Editing a nanobody against a BppU N-terminal domain protein

A lone cysteine sat in the middle of the site, between two short stretches of strand carrying small, hydrophobic and acidic side chains. It belonged to the target, a BppU N-terminal domain-containing protein from Pukyongiella litopenaei. All structures, and all verdicts on whether an edit helped, hurt or left binding alone, were computed rather than measured.

Target: MVDFTLKRASTRPILMARLMTGSGEPIDLTGATVELLMSRNGVLAVDAACVIEDAPAGIVSYEWTAGNTITRGFYLAEIKVTYSDGGVEKFPNNRHLKVHIHEDLG

Starting nanobody: QVQLVESGGGLVQPGGSLRLSCAASGFTLSNYHVNWYRQVPGQGLEWVTSIYTNGRTNYADSVKGRFTVSRDNPKSTVSLQMNSLKPEDTGVYYCMARGAHRGSDKHWGQGTQVTVSS

In silico complex, binder last:
Amino acid sequence: MVDFTLKRASTRPILMARLMTGSGEPIDLTGATVELLMSRNGVLAVDAACVIEDAPAGIVSYEWTAGNTITRGFYLAEIKVTYSDGGVEKFPNNRHLKVHIHEDLG
Amino acid sequence: QVQLVESGGGLVQPGGSLRLSCAASGFTLSNYHVNWYRQVPGQGLEWVTSIYTNGRTNYADSVKGRFTVSRDNPKSTVSLQMNSLKPEDTGVYYCMARGAHRGSDKHWGQGTQVTVSS
């Protein structure tokens, strides 16, 4: 099962994520910073800051570059939040997101 | 060679306005999210506002409705318009650029002093 899919060298669709507690409450991202980390075969392909689209609702996005998606394959990803007090939390907390980059025709 | 420089600080009376600028040299801001922080006397560093590469803005509750952040990508600048200034807005204002496509790519400015006093 994959959580997100796009074609090689694509910049769309963008990644949209809603961060929640284990009880389903939104994570308030006011004053936080958020990063997407994505790797394949132990090599980090994305380590980049996300947009906080709606801080009280825990909504973040990441717009791919063509370079982020140039190599096809199956990737593991996580979203890292650094809160204003320096606390760090990673999402999902019990697995990785699975991202599949499909081969394109050119 | 890579620098981020704030300007526009100064002394202003309560109710006044200032416009801060954050200018990049040696790199372009178009690929960076830009954050403003302030160091308020007797307190730690406080987040003020963020402007993202897609134009989204976020504001701390204490400044919402009074401050407006904007970016000018061709000039590699971000501006912070501060209206209806209060004594509690006094502090050193820093901009910080964070790479939208390289998370380790992070640049801080040197800060500019804003003093709101009657």

Numbering runs sequentially along each chain, not by an antibody scheme. In the starting model, the binder's CDR2 residues Y52, N54, R56 and N58 met the target strand from V51 to E53. Binder H33 in CDR1 lay against target A49, framework W47 covered target T30 and G31, and CDR3 reached target E35, D47, A49, Y62 and T65. Each step edited the incumbent, the best binder so far.

Step 1, R56K in CDR2, scored below the incumbent. Lysine still lay against target V51 and E53 and hydrogen-bonded to the E53 backbone, but arginine's salt bridge to E53 disappeared, as did binder N54's hydrogen bond to it. The broad guanidinium group probably reached the carboxylate more easily.

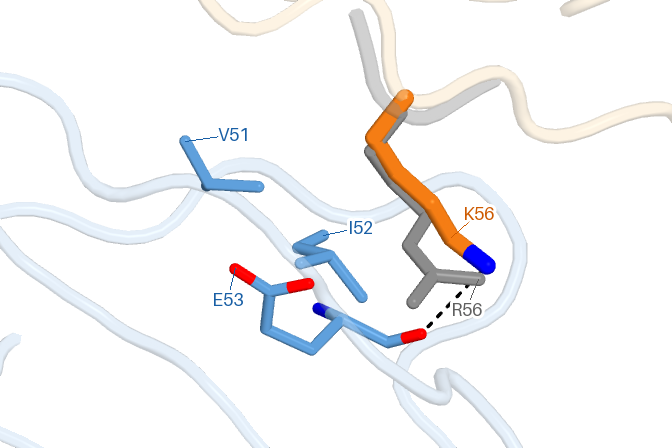
R56K, with the old side chain in gray, the new one in orange, and target V51, I52 and E53 in blue. Dashes in these pictures mark polar contacts in a single prediction; the text goes by what most predictions agree on, which may be fewer bonds.

Step 2, R98M in CDR3, was predicted to strengthen binding and was carried forward. Methionine gave up a salt bridge to target E35, kept the packing against E35 and A49, and added T33. Binder N54 lost its hydrogen bond to target E53. Partly burying arginine's charge may have cost more than the salt bridge repaid.

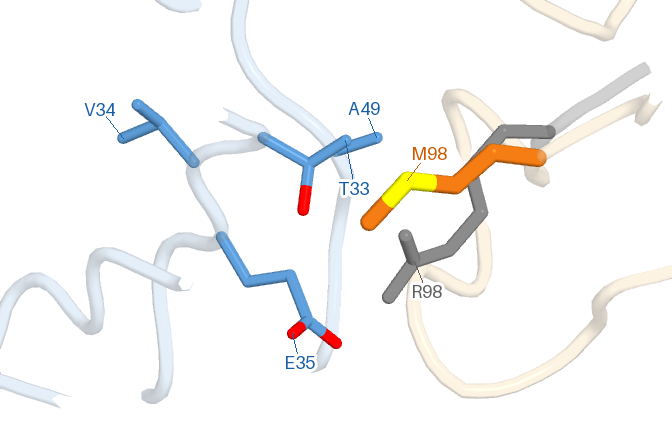
R98M beside target T33, V34, E35 and A49.

In step 3, A100P in CDR3 scored below the incumbent. Both residues only grazed the target around A48 and Y62, and binder N54 regained its bond to target E53, so the contacts did not explain the drop. Proline lacks a backbone NH and restricts loop shape, either of which could have mattered.

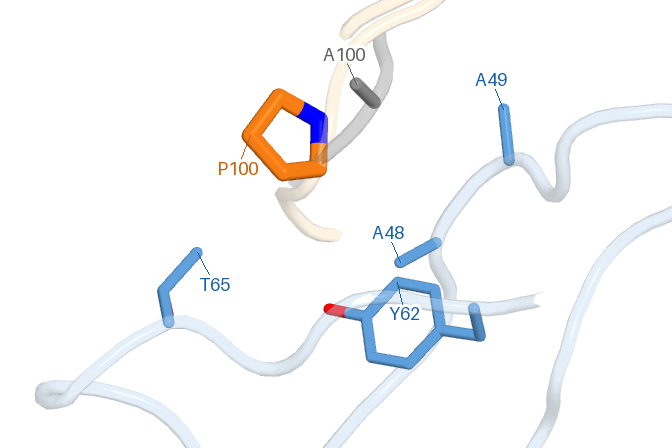
A100P near target A48, A49, Y62 and T65.

Step 4 made H101N in CDR3, and predicted binding weakened. Asparagine kept histidine's contact with target T65 and added backbone hydrogen bonds to Y62 and N68, while binder S104 settled against target D47. These apparent gains left the decline unexplained.

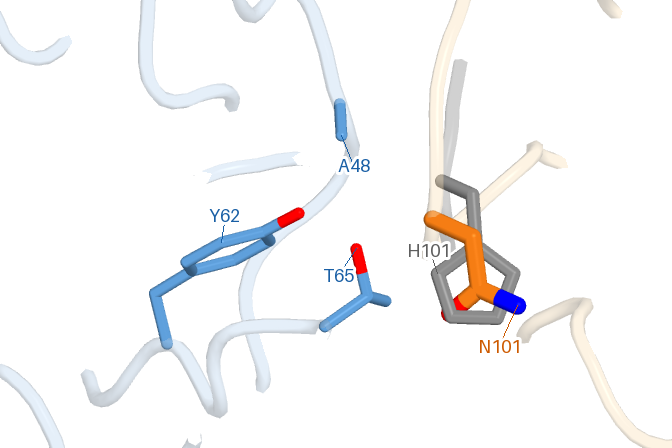
H101N with target A48, Y62 and T65.

Step 5, G99N in CDR3, scored above the incumbent and replaced it. Asparagine itself hardly reached target A49, and glycine's backbone-to-backbone hydrogen bond with that residue passed to binder A100. Binder H101, off target Y62 in the preceding incumbent, again packed and hydrogen-bonded there, although binder R56 lost its salt bridge. The benefit probably came from a resettled loop.

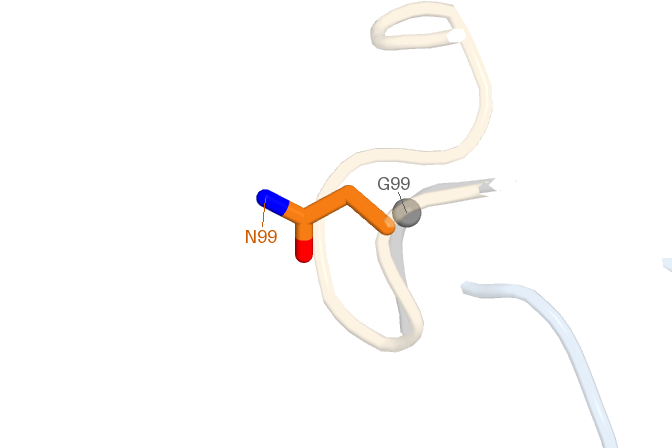
G99N, with no target residue near enough to be drawn.

At step 6, N58D in CDR2 scored far below the incumbent. The hydrogen bond to the backbone of target I52 vanished, leaving only a glancing contact with A55, and binder R56 came off target V51. Asparagine can donate a hydrogen bond to a backbone carbonyl, whereas charged aspartate cannot, and may also have been repelled by this acidic region.

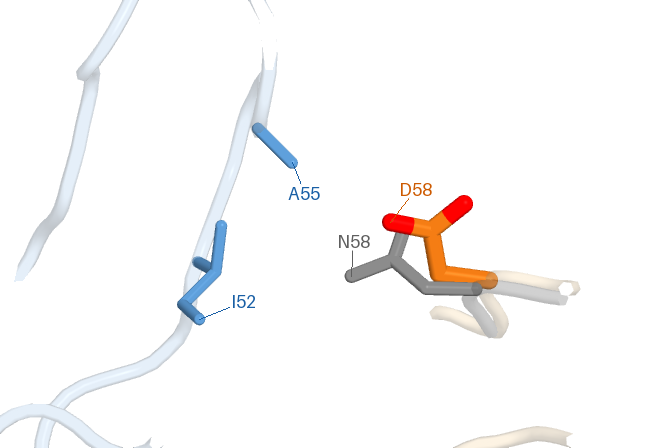
N58D beside target I52 and A55.

Step 7, M98Q, scored about level with the incumbent, which stayed. Glutamine packed only against target A49, giving up T33 and E35, so methionine's extra contacts seemed dispensable. Elsewhere, binder N54 regained its bond to target E53, while binder R56 lost one that the incumbent made to the target I52 backbone.

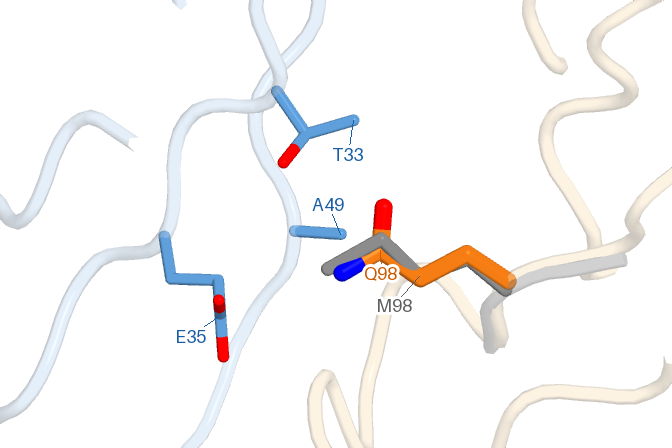
M98Q with target T33, E35 and A49.

Step 8, N35Q in CDR1, left predicted binding essentially unchanged and was not kept. The longer amide brushed target A32 as well as T33 but remained peripheral. Binder N54 and R56 gained and lost the same hydrogen bonds as in step 7, and R56 recovered its salt bridge, with no net benefit.

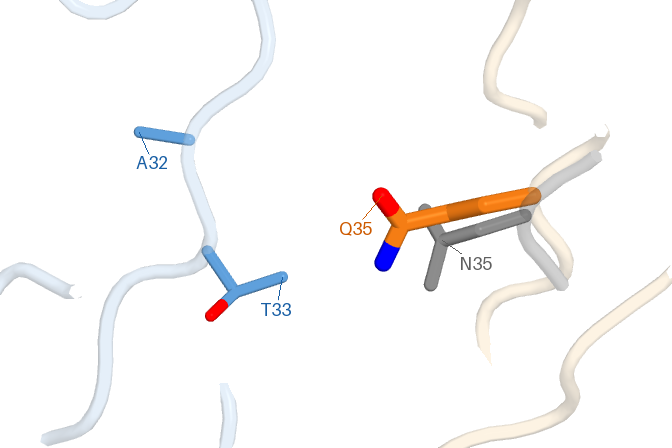
N35Q near target A32 and T33.

In step 9, Y52F in CDR2 roughly tied with the incumbent, so tyrosine stayed. Phenylalanine covered target V51 and I52 as tyrosine had, and binder H33 picked up contacts with target C50. The hydroxyl appeared to contribute little.

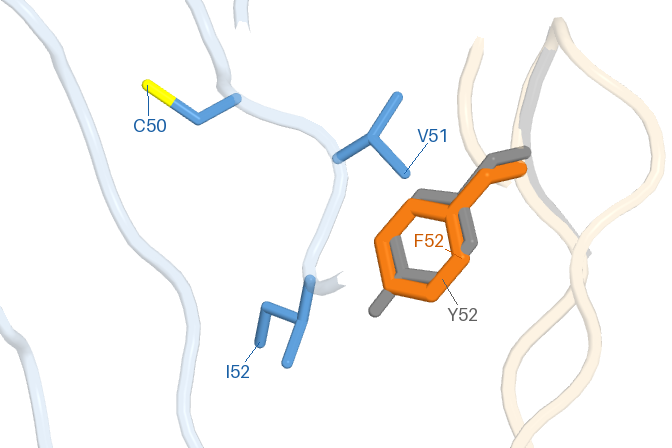
Y52F against target C50, V51 and I52.

Step 10, S104H in CDR3, was predicted to preserve binding and was not adopted. A hydrogen bond from the residue's backbone to target D47 gave way to one from the histidine side chain, apparently an even trade.

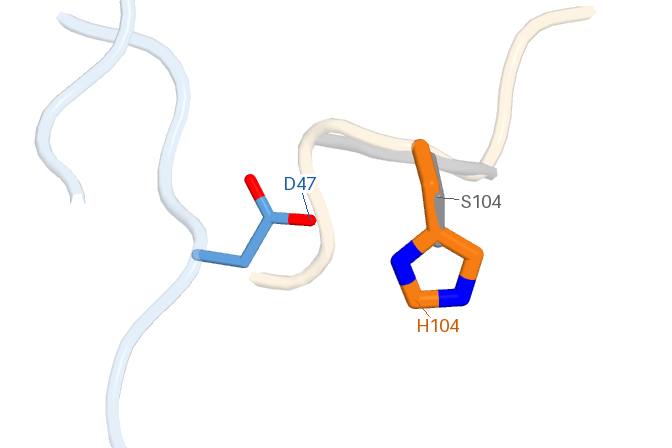
S104H beside target D47.

Step 11, Y52K, was predicted to weaken binding greatly. The complex could not be modelled reliably, so there were no new contacts to read. A flexible, charged chain was presumably a poor substitute for a ring over the nonpolar target V51 and I52.

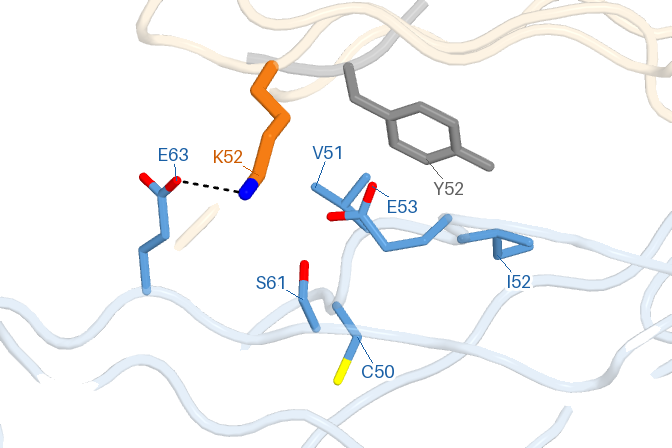
Y52K with target C50 to E53, S61 and E63.

With M98V at step 12, the design scored on a par with the incumbent, and methionine remained. Valine, like glutamine, kept only the packing against target A49. Since such different neutral residues served about equally, the gain at step 2 probably owed more to removing arginine than to reaching target T33.

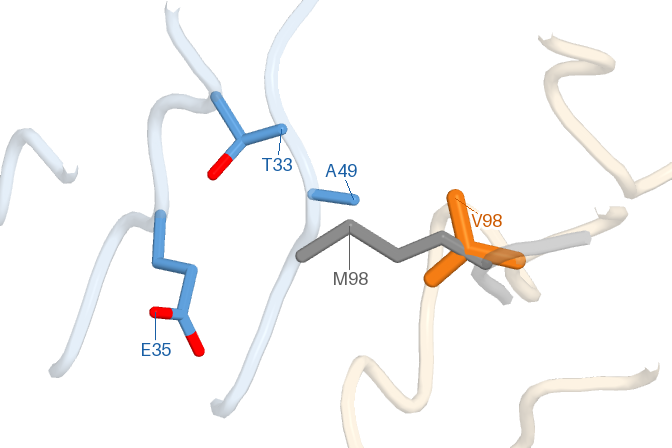
M98V near target T33, E35 and A49.

Step 13, S104K, made no clear difference to predicted binding and was set aside. The backbone hydrogen bond to target D47 was lost, and lysine only skimmed that aspartate. Bringing opposite charges near each other did not produce a salt bridge.

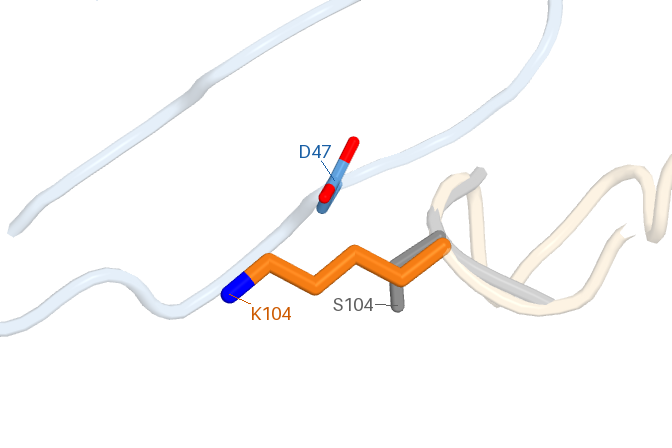
S104K beside target D47.

Step 14, N54Y in CDR2, scored far below the incumbent. Asparagine had rested on target V51, whereas tyrosine left it and scarcely reached E63. Binder R56 also lost V51, and a hydrogen bond gained between binder G103 and target D47 did not compensate. The ring was probably too bulky for this turn.

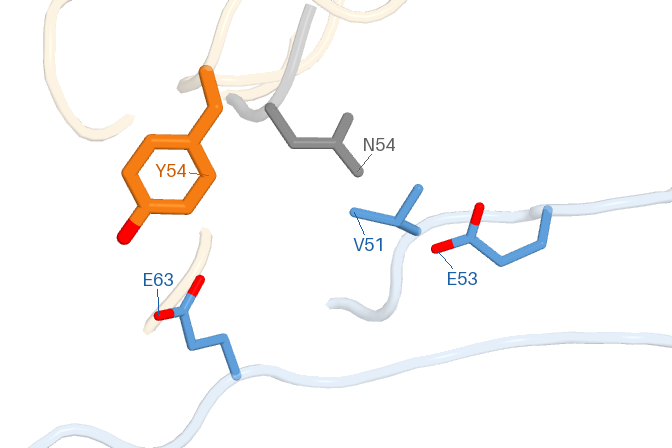
N54Y with target V51, E53 and E63.

At step 15, Y52N sharply weakened predicted binding. Asparagine kept target V51 and hydrogen-bonded to E63 but lost I52, and the nanobody shifted. Binder N54 and R56 left target V51 as binder H33 moved onto it, and framework Y37 met target T30 and G31. A small polar residue apparently could not hold CDR2 in place.

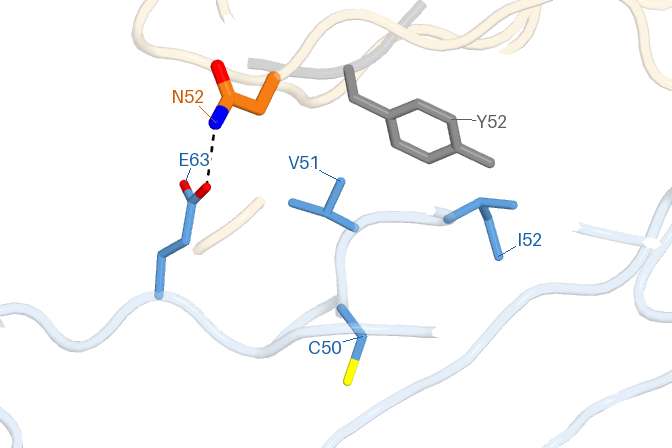
Y52N among target C50, V51, I52 and E63.

Step 16, Y52W, scored far below the incumbent. Tryptophan still covered target V51 and I52, but binder R56 and N58 lost their hydrogen bonds to the I52 backbone. R56 also left V51, despite regaining its salt bridge. The larger ring likely pushed its neighbours off the strand.

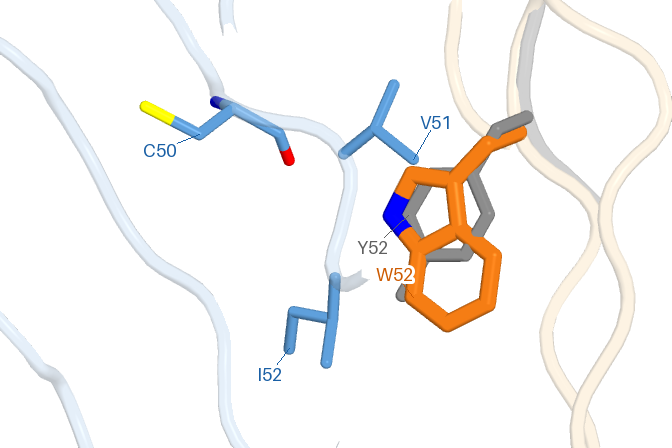
Y52W against target C50, V51 and I52.

Step 17 made Y52V, and predicted binding fell steeply. Valine reached target V51 but not I52, and the binder was displaced. Its W47 moved from target T30 and G31 to A55, and its H33 lost the bond to the target A49 backbone. Hydrophobicity without the ring's reach seemed insufficient.

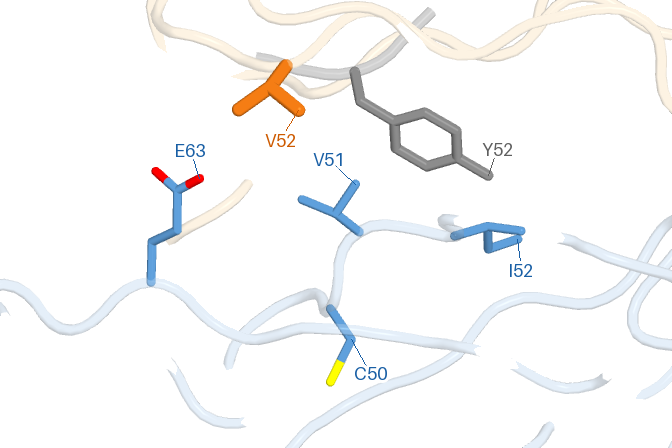
Y52V with target C50, V51, I52 and E63.

In step 18, Y52R scored far below the incumbent. As with lysine, no trustworthy arrangement of the complex emerged. Arginine's flat but charged end presumably could not replace the ring on target V51 and I52.

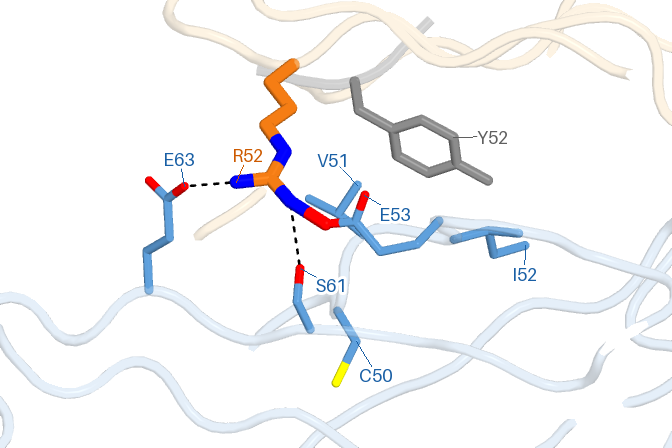
Y52R near target C50 to E53, S61 and E63.

The best design overall was R98M/G99N, which scored far above the starting nanobody and had a confidently predicted interface.

Final nanobody: QVQLVESGGGLVQPGGSLRLSCAASGFTLSNYHVNWYRQVPGQGLEWVTSIYTNGRTNYADSVKGRFTVSRDNPKSTVSLQMNSLKPEDTGVYYCMAMNAHRGSDKHWGQGTQVTVSS

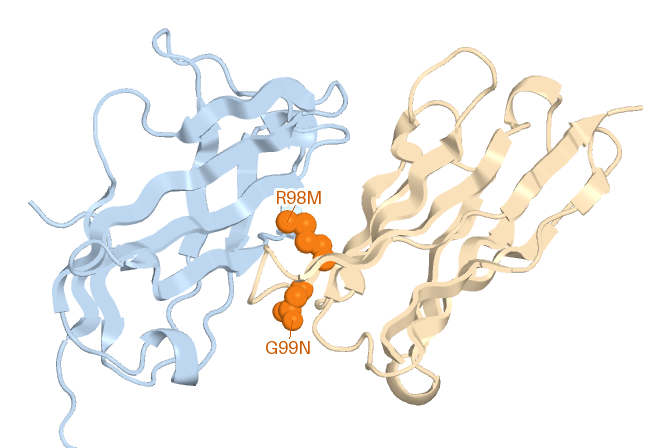
The whole final complex, with the target in pale blue, the binder in pale orange and the side chains changed by R98M/G99N as orange spheres.

On this target, the predictions favored a CDR2 fitted closely to the strand from V51 to E53. Binder position 52 needed a ring the size of tyrosine or phenylalanine, since the smaller, larger and charged replacements all fared much worse. Around it, the models preferred a compact N54 on target V51, arginine over lysine at 56, and a neutral N58 bonding to the target I52 backbone. Bulk at 54 and an acid at 58 were the other changes to avoid. Binder H33 and W47 also contacted the target but were never varied.

In CDR3, the predictions favored an uncharged residue at 98, even beside target E35, and asparagine over glycine at 99, with the loop's backbone bonding to target A49 and D47. They disfavored proline at 100 and preferred histidine to asparagine at 101, against target Y62 and T65. Binder position 104, like 35 in CDR1, tolerated the edits tried without gaining from them. Although the site carried several acids, the predictions rewarded close fit and backbone hydrogen bonding, and none of the added positive charges helped.